A lone tryptophan sits among aspartates, arginines and histidines at this binding site, which is formed largely by loops. The target is a RelE/ParE family toxin of a type II toxin-antitoxin system from Actinomycetes, and the sequence shown may be one domain of it.

Target sequence: MSPKRGDRVTVPPPDDEWDVRFGTSEAVRGWEELCRLALSNTRRCLEALRNGPRSRSNHERQHRLRGDLATHRHNGRDLEQWEYEVTSGGRVRYVINDDDHTVWIIYASPRHPKDTDR

The starting design is a helical minibinder of 70 residues: DREEEVRTMFNSMKARLRNLLRKGRLSREEMREKLRKHAEKNFDLPGIGVSDEEVDELIERAIEEVARER

In silico complex, binder last:
Amino acid sequence: MSPKRGDRVTVPPPDDEWDVRFGTSEAVRGWEELCRLALSNTRRCLEALRNGPRSRSNHERQHRLRGDLATHRHNGRDLEQWEYEVTSGGRVRYVINDDDHTVWIIYASPRHPKDTDR
Amino acid sequence: DREEEVRTMFNSMKARLRNLLRKGRLSREEMREKLRKHAEKNFDLPGIGVSDEEVDELIERAIEEVARER
């Protein structure tokens, strides 16, 4: 809470910014791969999630999933699930928890299975 | 569908207000302003098909319901 000597200097986020967190270990690993392979696009993804996880103005990159993927159970709650297209093959799936103004990244991968392009 | 999106937006407004009130007091005018900003930033209001009047009504209802919880 209180900063200590040696800590990075920060400010609290504004009250309308979403808190973006990892919801699974798989998401951590996939995100790290995305950072290594496509850092600039991955940074853009994080910024988009912080600013508006439900953005409709970025529909080439962000969209709500449908059908069986429309919700995902996270910590005992079914939350709406979205996908961000980081690169032509890279994907980030996340769920939105309005109760704590948090986006949970559930899945991340730089690899697009060959059968999803056909 | 539209009704599902309106319900999601309304529930999101209430959650937003609860989070804001945890951090401190807000006047009713401040609540309205922050909830309108939240709705406009997080939802495609024209695409859903809600009017400014409908959004105002949802905001007032959200304020009343959250107040009742406290």
């Amino acid at each position: 809470m209180s900063p200590k000597r040696g800590d990075r200097v920060t400010v609290p986020p504004p009250d309308d910014e979403w808190d973006v967190r990892f919801g699974t270990s798989e998401a951590v690993r996939g995100w790290e791969e995305l950072c290594r392979l496509a850092l600039s696009n991955t940074r853009r993804c994080l910024e988009a999630l912080r600013n508006g996880p439900r953005s409709r103005s970025n529909h080439e990159r962000q969209h709500r999933l449908r059908g069986d993927l429309a919700t995902h159970r996270h910590n005992g709650r079914d939350l709406e699930q979205w996908e961000y297209e980081v690169t032509s093959g890279g994907r980030v799936r996340y769920v939105i928890n309005d109760d704590d103004h948090t986006v949970w990244i559930i899945y991340a991968s730089p690899r697009h299975p060959k059968d999803t392009d056909r | 569908d539209r009704e599902e999106e309106v319900r999601t937006m309304f529930n999101s407004m209430k959650a937003r207000l609860r989070n804001l009130l945890r951090k401190g007091r807000l006047s009713r005018e401040e609540m309205r302003e922050k909830l309108r900003k939240h709705a406009e930033k997080n939802f495609d209001l024209p695409g859903i098909g809600v009017s400014d009047e409908e959004v105002d009504e949802l905001i007032e209802r959200a304020i009343e319901e959250v107040a009742r919880e406290r």

Nothing here is measured in a laboratory: the structures are computed, and each effect is judged from the modelled interface. All substitutions are in the binder, and target residues are identified as such.

At the start, binder helix 1 lies against target Asp15, Asp98, Asp99 and His101. Helix 2 meets target Asp15, Asp16 and Trp18, and the following loop rests on target Arg54 and Arg56.

## Design 1: positions 20 and 34

Phenylalanine goes in place of Leu20 and glutamine in place of Lys34. Both original residues contact target Asp15, the leucine by packing and the lysine through a salt bridge. Predicted binding is unchanged, and the starting design is kept. Neither new residue holds a contact, and binder Arg16 also loses its salt bridge to that aspartate. The contacts do not explain why these losses are tolerated.

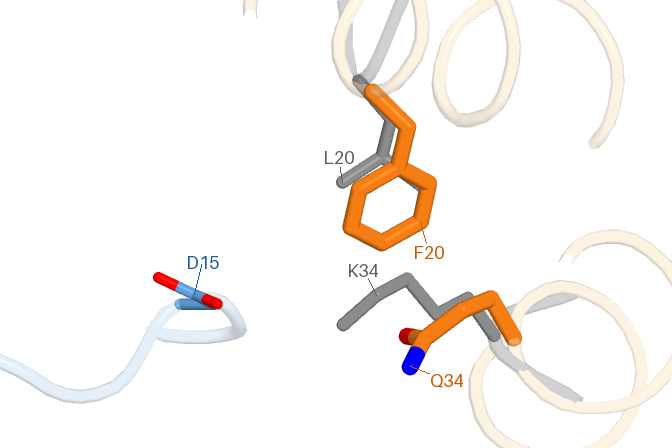
Phenylalanine in place of Leu20 and glutamine in place of Lys34 near target Asp15, with old side chains gray, new ones orange and target residues blue. Here and below, any dashes link polar atoms that lie close in one sampled model; only those that persist from model to model count as bonds in the text.

## Design 2: positions 5 and 12

Helix 1 receives phenylalanine in place of Glu5, which has no stable target contact, and threonine in place of Ser12, which hydrogen-bonds to target Asp98. The prediction stays level with the starting design. Threonine touches the aspartate without the hydrogen bond, suggesting that this bond is dispensable, and the phenylalanine finds no partner.

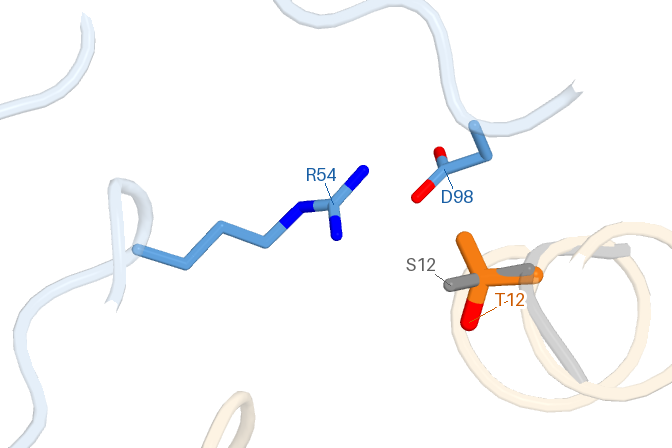
Threonine in place of Ser12, with target Arg54 and Asp98.

## Design 3: position 38

The single substitution is tyrosine in place of His38, a helix 2 residue that grazes target Trp18. Predicted binding is essentially the same, so histidine stays. The larger ring does settle against the tryptophan, but this contact apparently adds little here.

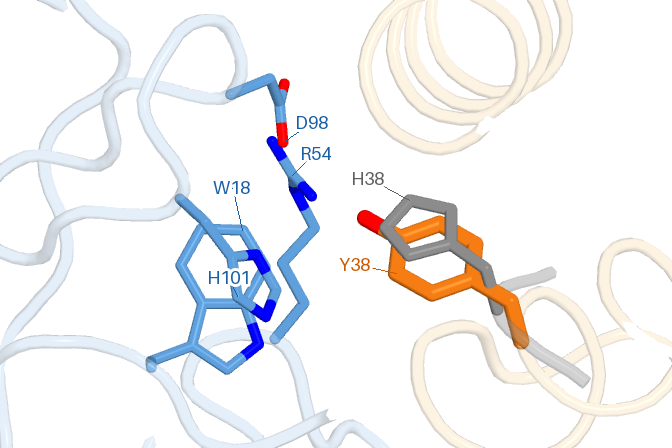
Tyrosine in place of His38, with target Trp18, Arg54, Asp98 and His101.

## Design 4: positions 18, 22 and 23

This design has leucine in place of Arg18, methionine in place of Arg22 and arginine in place of Lys23, all in helix 1. The original arginines brush target Asp99, and the lysine brushes target Asp15. The set is expected to hurt and is dropped. The binder can no longer be placed reliably. Removing two positive charges near an acidic loop may be responsible, although no substitution is tested alone.

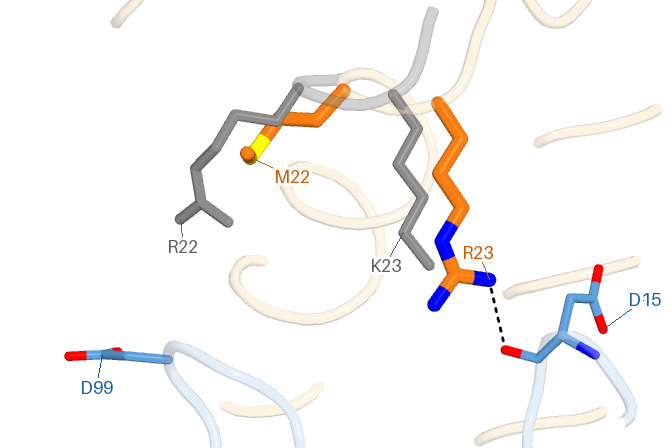
Arginine in place of Lys23 and methionine in place of Arg22, with target Asp15 and Asp99.

## Design 5: position 42

Glutamine is put in place of Asn42, which lies at the end of helix 2, packing against target Trp18 and hydrogen-bonding to it. Predicted binding is improved, making this the best design so far. Glutamine keeps the packing and now hydrogen-bonds to the backbone of target Asn51. Its extra methylene probably lets the amide reach a better-placed partner.

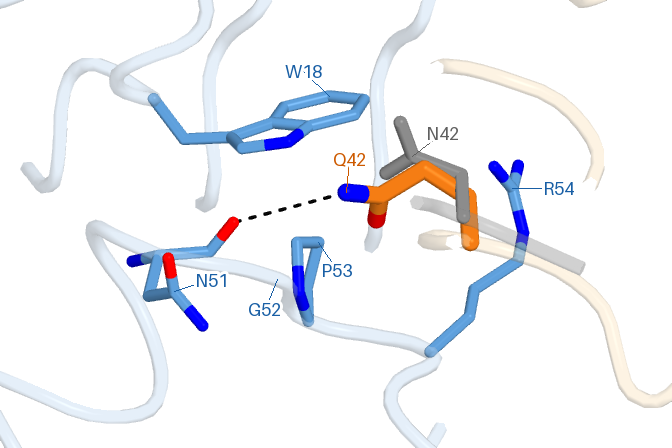
Glutamine in place of Asn42, with target Trp18 and Asn51 through Arg54.

## Design 6: positions 16, 25 and 37

The Gln42 binder takes phenylalanine in place of Arg16, lysine in place of Arg25 and arginine in place of Lys37. Arg16 makes a salt bridge and a backbone hydrogen bond to target Asp15, Lys37 pairs with target Asp16, and Arg25 has no regular partner. Predicted binding is unchanged, and the set is not retained. Arg37 preserves the salt bridge, while Phe16 lies against target Asp16 and His101, so ring packing may offset the lost polar bonds.

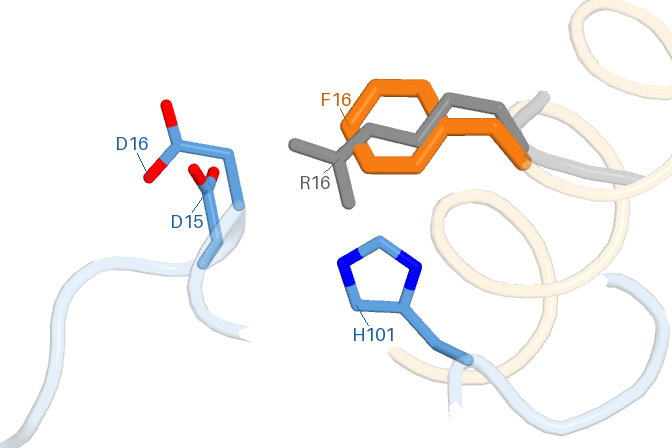
Phenylalanine in place of Arg16, with target Asp15, Asp16 and His101.

## Design 7: positions 34 and 41

Helix 2 carries glutamate in place of Lys34 and asparagine in place of Lys41. These lysines form salt bridges with target Asp15 and Asp16, respectively, and Lys41 also hydrogen-bonds to target Asn51. Predicted binding is sharply reduced from the best design so far, with no dependable model of the complex. Trading two positive charges for one negative charge probably suits the aspartate pair poorly, though each substitution's share is unknown.

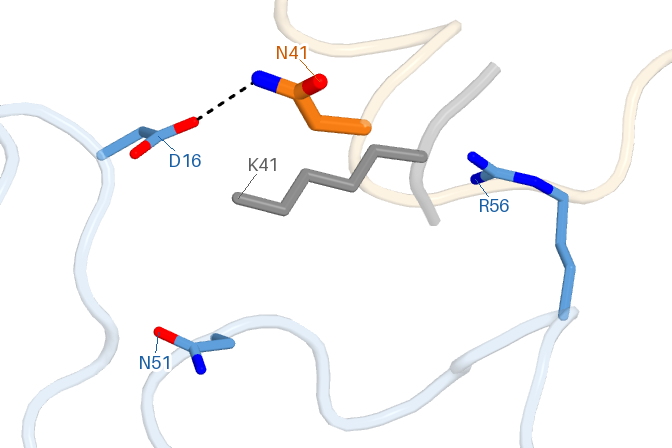
Asparagine in place of Lys41, with target Asp16, Asn51 and Arg56.

## Design 8: positions 4 and 44

Aspartate stands in place of Glu4, which has no lasting contact, and isoleucine in place of Asp44, a loop residue resting on target Arg56. Together they reduce predicted binding. Isoleucine still touches the arginine and Asp4 remains free, so the contacts offer no clear cause. A branched hydrocarbon may be ill suited to this loop position beside a charged group.

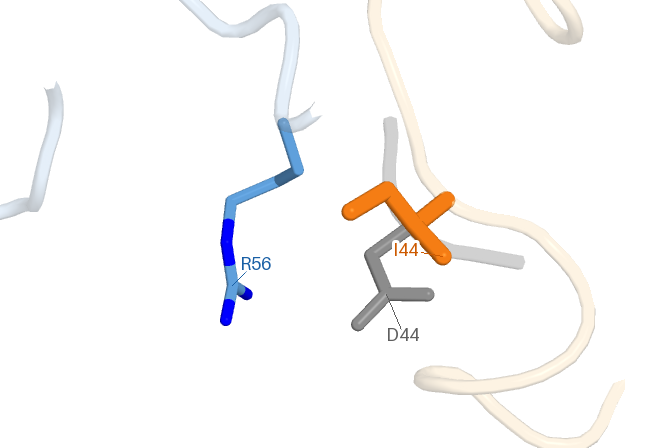
Isoleucine in place of Asp44, with target Arg56.

## Design 9: position 44

Glycine in place of Asp44 removes the side chain that leans on target Arg56. This is expected neither to help nor to hurt, and aspartate is kept. Glycine makes only glancing contact with the arginine, which implies that side-chain packing here contributes little.

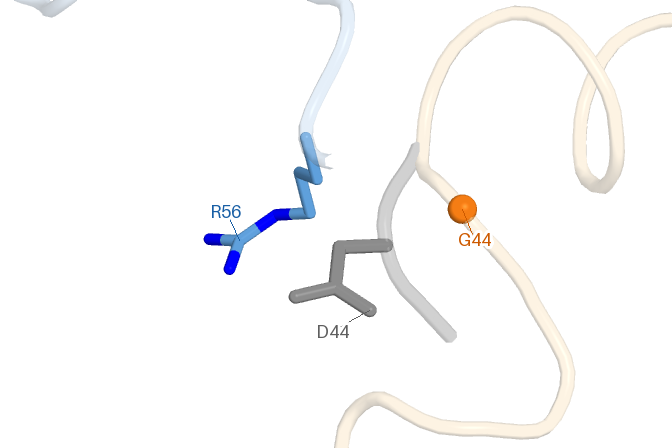
Glycine in place of Asp44 near target Arg56, with the old binder laid onto the new pose.

## Design 10: position 43

In the same loop, leucine goes in place of Phe43, whose ring lies against target Arg54. Predicted binding is greatly reduced, and the binder's position becomes uncertain. A flat aromatic face can interact favorably with an arginine's positive charge, and the smaller, aliphatic leucine presumably cannot fill that role.

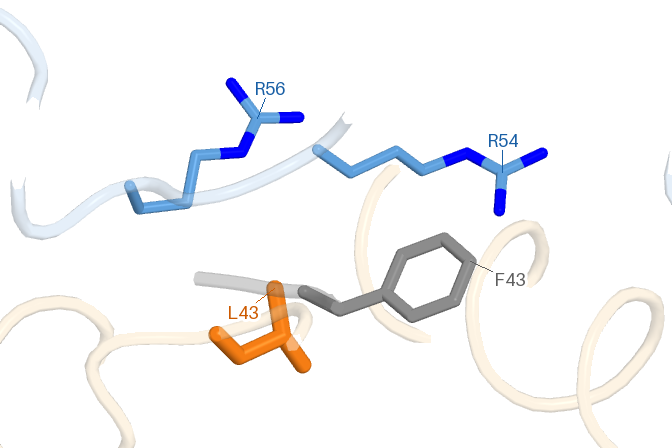
Leucine in place of Phe43, with target Arg54 and Arg56.

## Design 11: positions 4 and 16

Histidine is introduced in place of Glu4, and lysine in place of Arg16. The glutamate has no consistent partner, whereas the arginine bonds to target Asp15 and touches target Asp16. The pair is expected to hurt badly, and no trustworthy complex emerges. Lysine keeps the charge but lacks the flat group shared by arginine and the tolerated phenylalanine, so shape may matter. An effect of the histidine cannot be excluded.

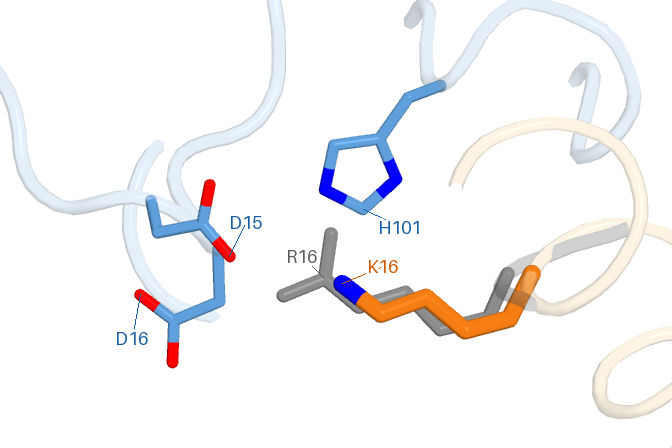
Lysine in place of Arg16, with target Asp15, Asp16 and His101.

## Design 12: positions 16 and 38

Phenylalanine in place of Arg16 is now combined with tyrosine in place of His38. The arginine engages target Asp15 and Asp16, and the histidine skims target Trp18. Predicted binding is greatly improved, and both substitutions join Gln42 in the best design so far.

Phe16 packs against both aspartates, and Tyr38 against target Asp16 and His101. Binder Leu20 gains contact with target Asp15, while binder Lys37 loses its salt bridge. Each substitution appears earlier in a design with no predicted gain, which suggests that the rings work together around target Asp16. Gln42, absent from the first tyrosine design, may also contribute.

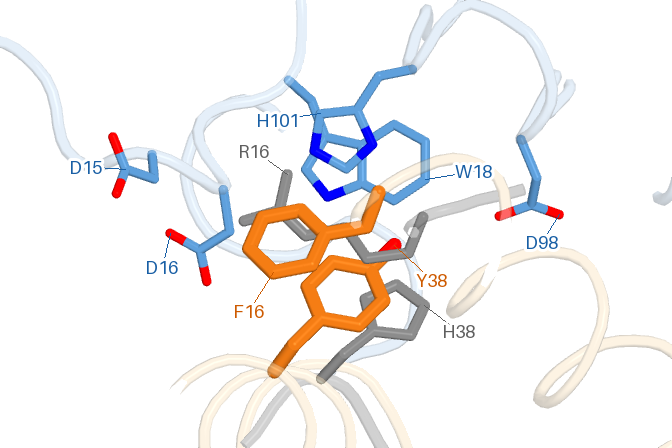
Phenylalanine in place of Arg16 and tyrosine in place of His38, with target Asp15, Asp16, Trp18 and His101.

## Design 13: positions 15, 42 and 44

The substitutions are isoleucine in place of Ala15, asparagine in place of Gln42 and glycine in place of Asp44. Ala15 touches target Asp99, Gln42 now hydrogen-bonds to target Asp16, Trp18 and Asn51, and Asp44 forms a salt bridge with target Arg56. Predicted binding falls steeply, leaving no reliable contacts to inspect. Shortening residue 42 reverses an earlier gain and isoleucine may crowd the interface, whereas glycine alone is tolerated in design 9.

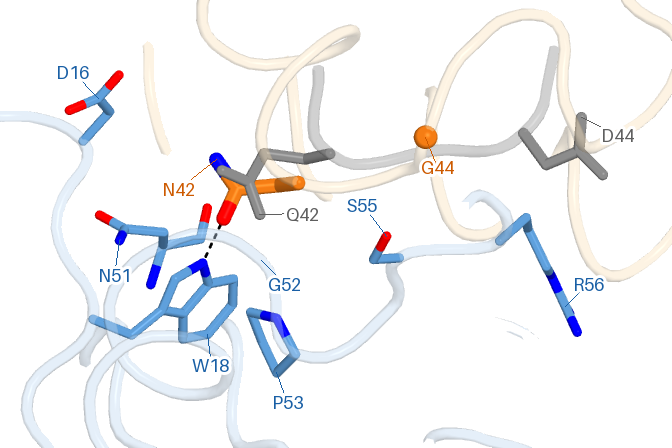
Asparagine in place of Gln42 and glycine in place of Asp44, with target Asp16, Trp18, Asn51 and Arg56.

## Design 14: position 42

Lysine in place of Gln42 exchanges the amide that bonds to target Asp16, Trp18 and the Asn51 backbone for a charged amine. The substitution is expected to hurt severely, and the binder has no well-defined placement. An amide both donates and accepts hydrogen bonds, while lysine only donates, so it probably cannot satisfy the same partners.

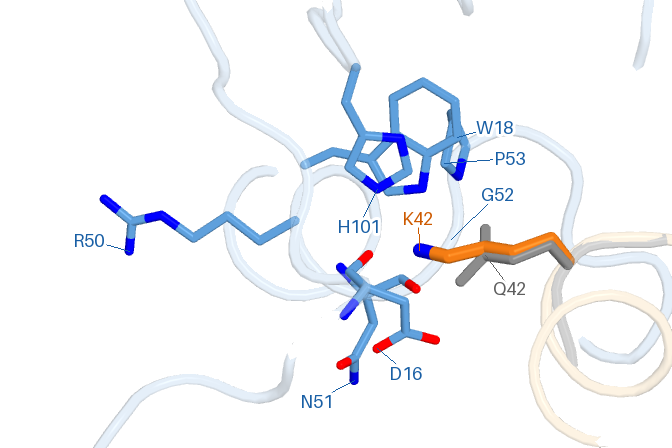
Lysine in place of Gln42, laid onto the earlier design's pose, with target Asp16, Trp18 and Asn51.

## Design 15: position 31

Alanine is put in place of Met31, a helix 2 residue without a persistent target contact. Predicted binding is unaffected, and methionine remains. The alanine makes no stable contact either, consistent with a position outside the interface.

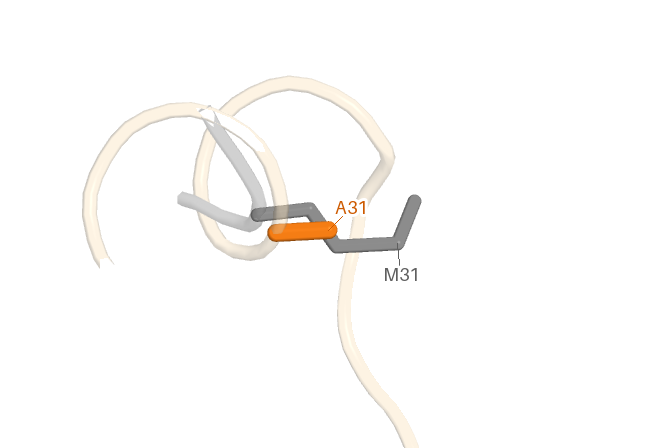
Alanine in place of Met31, with no target residue close enough to be drawn.

## Design 16: positions 12, 41 and 42

This design has tyrosine in place of both Ser12 and Lys41, and arginine in place of Gln42. The serine bonds to target Asp98, the lysine to target Asp16, and the glutamine to target Asp16, Trp18 and Asn51. A large reduction in predicted binding follows, and the complex cannot be modelled with confidence. Losing the amide at position 42 would fit design 14, but either bulky tyrosine could also interfere.

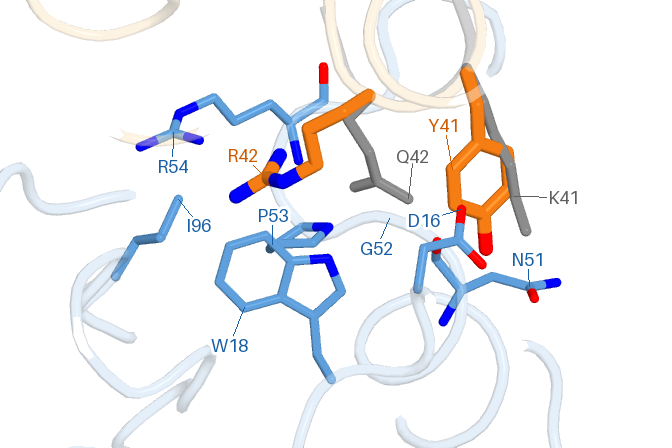
Arginine in place of Gln42 and tyrosine in place of Lys41, laid onto the earlier design's pose, with target Asp16, Trp18 and Asn51.

## Design 17: positions 19, 25 and 52

Leucine goes in place of Asn19 in helix 1, lysine in place of Arg25 in a loop, and glutamate in place of Asp52 in helix 3. None of the three holds a target contact at this stage. Predicted binding is improved, and all are carried forward. Leu19 packs against target His101, and binder Ala15 shifts from target Asp99 to Asp98. Covering the histidine ring is a plausible reason, but the leucine's effect is not separated from the other two.

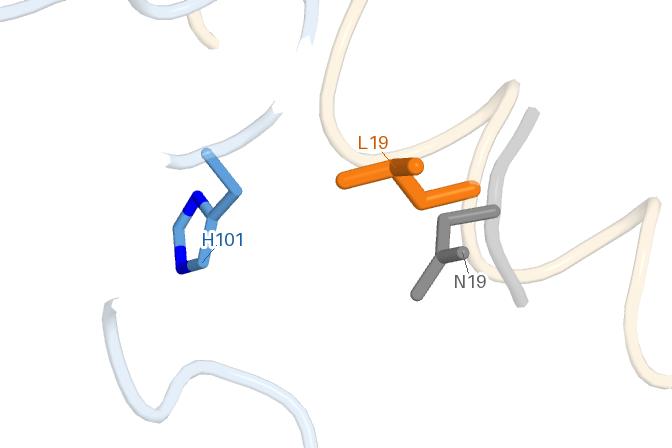
Leucine in place of Asn19, with target His101.

## Design 18: positions 4 and 44

Isoleucine stands in place of Glu4, which just reaches target Arg64, and asparagine in place of Asp44, the salt-bridge partner of target Arg56. Predicted binding is unchanged, and neither is adopted. The isoleucine's contact remains marginal. Asparagine stays against target Arg56 without the salt bridge, suggesting that the negative charge is optional.

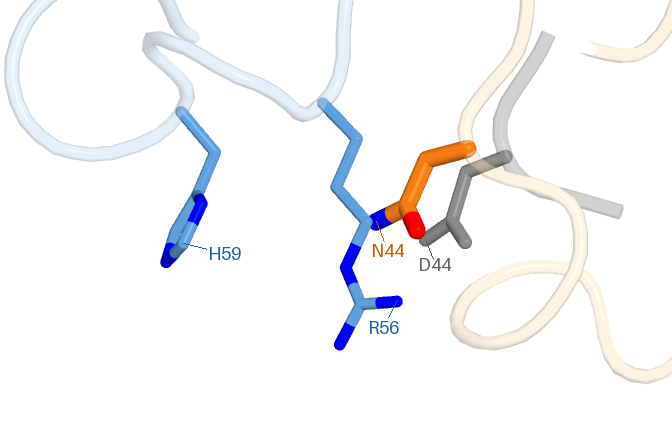
Asparagine in place of Asp44, with target Arg56 and His59.

## The final design

Design 17 is the best overall, with a confidently modelled interface and predicted binding greatly improved over the start. It carries six substitutions: Phe16, Leu19, Lys25, Tyr38, Gln42 and Glu52.

Final sequence: DREEEVRTMFNSMKAFLRLLLRKGKLSREEMREKLRKYAEKQFDLPGIGVSEEEVDELIERAIEEVARER

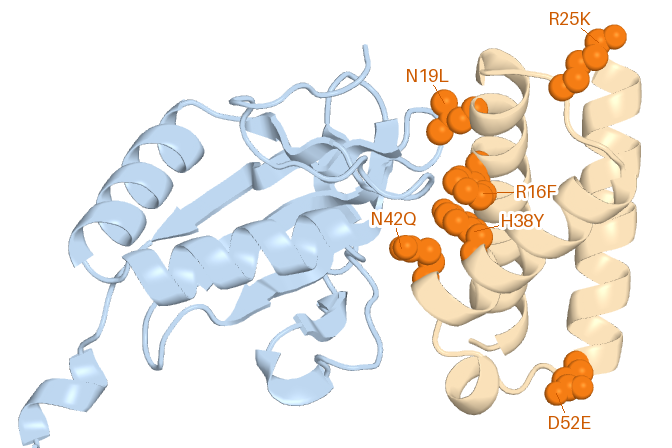
The whole final complex, with the target pale blue, the binder pale orange and side chains that differ from the start as orange spheres.

## What the predictions favor

The clearest preferences, each isolated by single substitutions, are at binder positions 42 and 43. The predictions favor glutamine at 42, where its amide reaches target Asp16, Trp18 and the Asn51 backbone, and phenylalanine at 43, against target Arg54. They also favor the aromatic pair Phe16 and Tyr38, which together cover target Asp15, Asp16 and His101. Binder Leu19 adds nonpolar packing on that histidine, although its own contribution is less certain.

Around this center, binder Lys34 and Lys41 supply positive charge to target Asp15 and Asp16, and the small binder residues Ser12 and Ala15 fit against target Asp98. Binder position 44, beside target Arg56, accepts aspartate, asparagine or glycine.

In the binder, the predictions disfavor lysine or the shorter asparagine at 42, and leucine at 43. On the weaker evidence of combined substitutions, they also argue against lysine at 16, arginine at 42, isoleucine at 44, bulky residues at 12 and 15, and stripping several positive charges from the surfaces facing the target's acidic loops.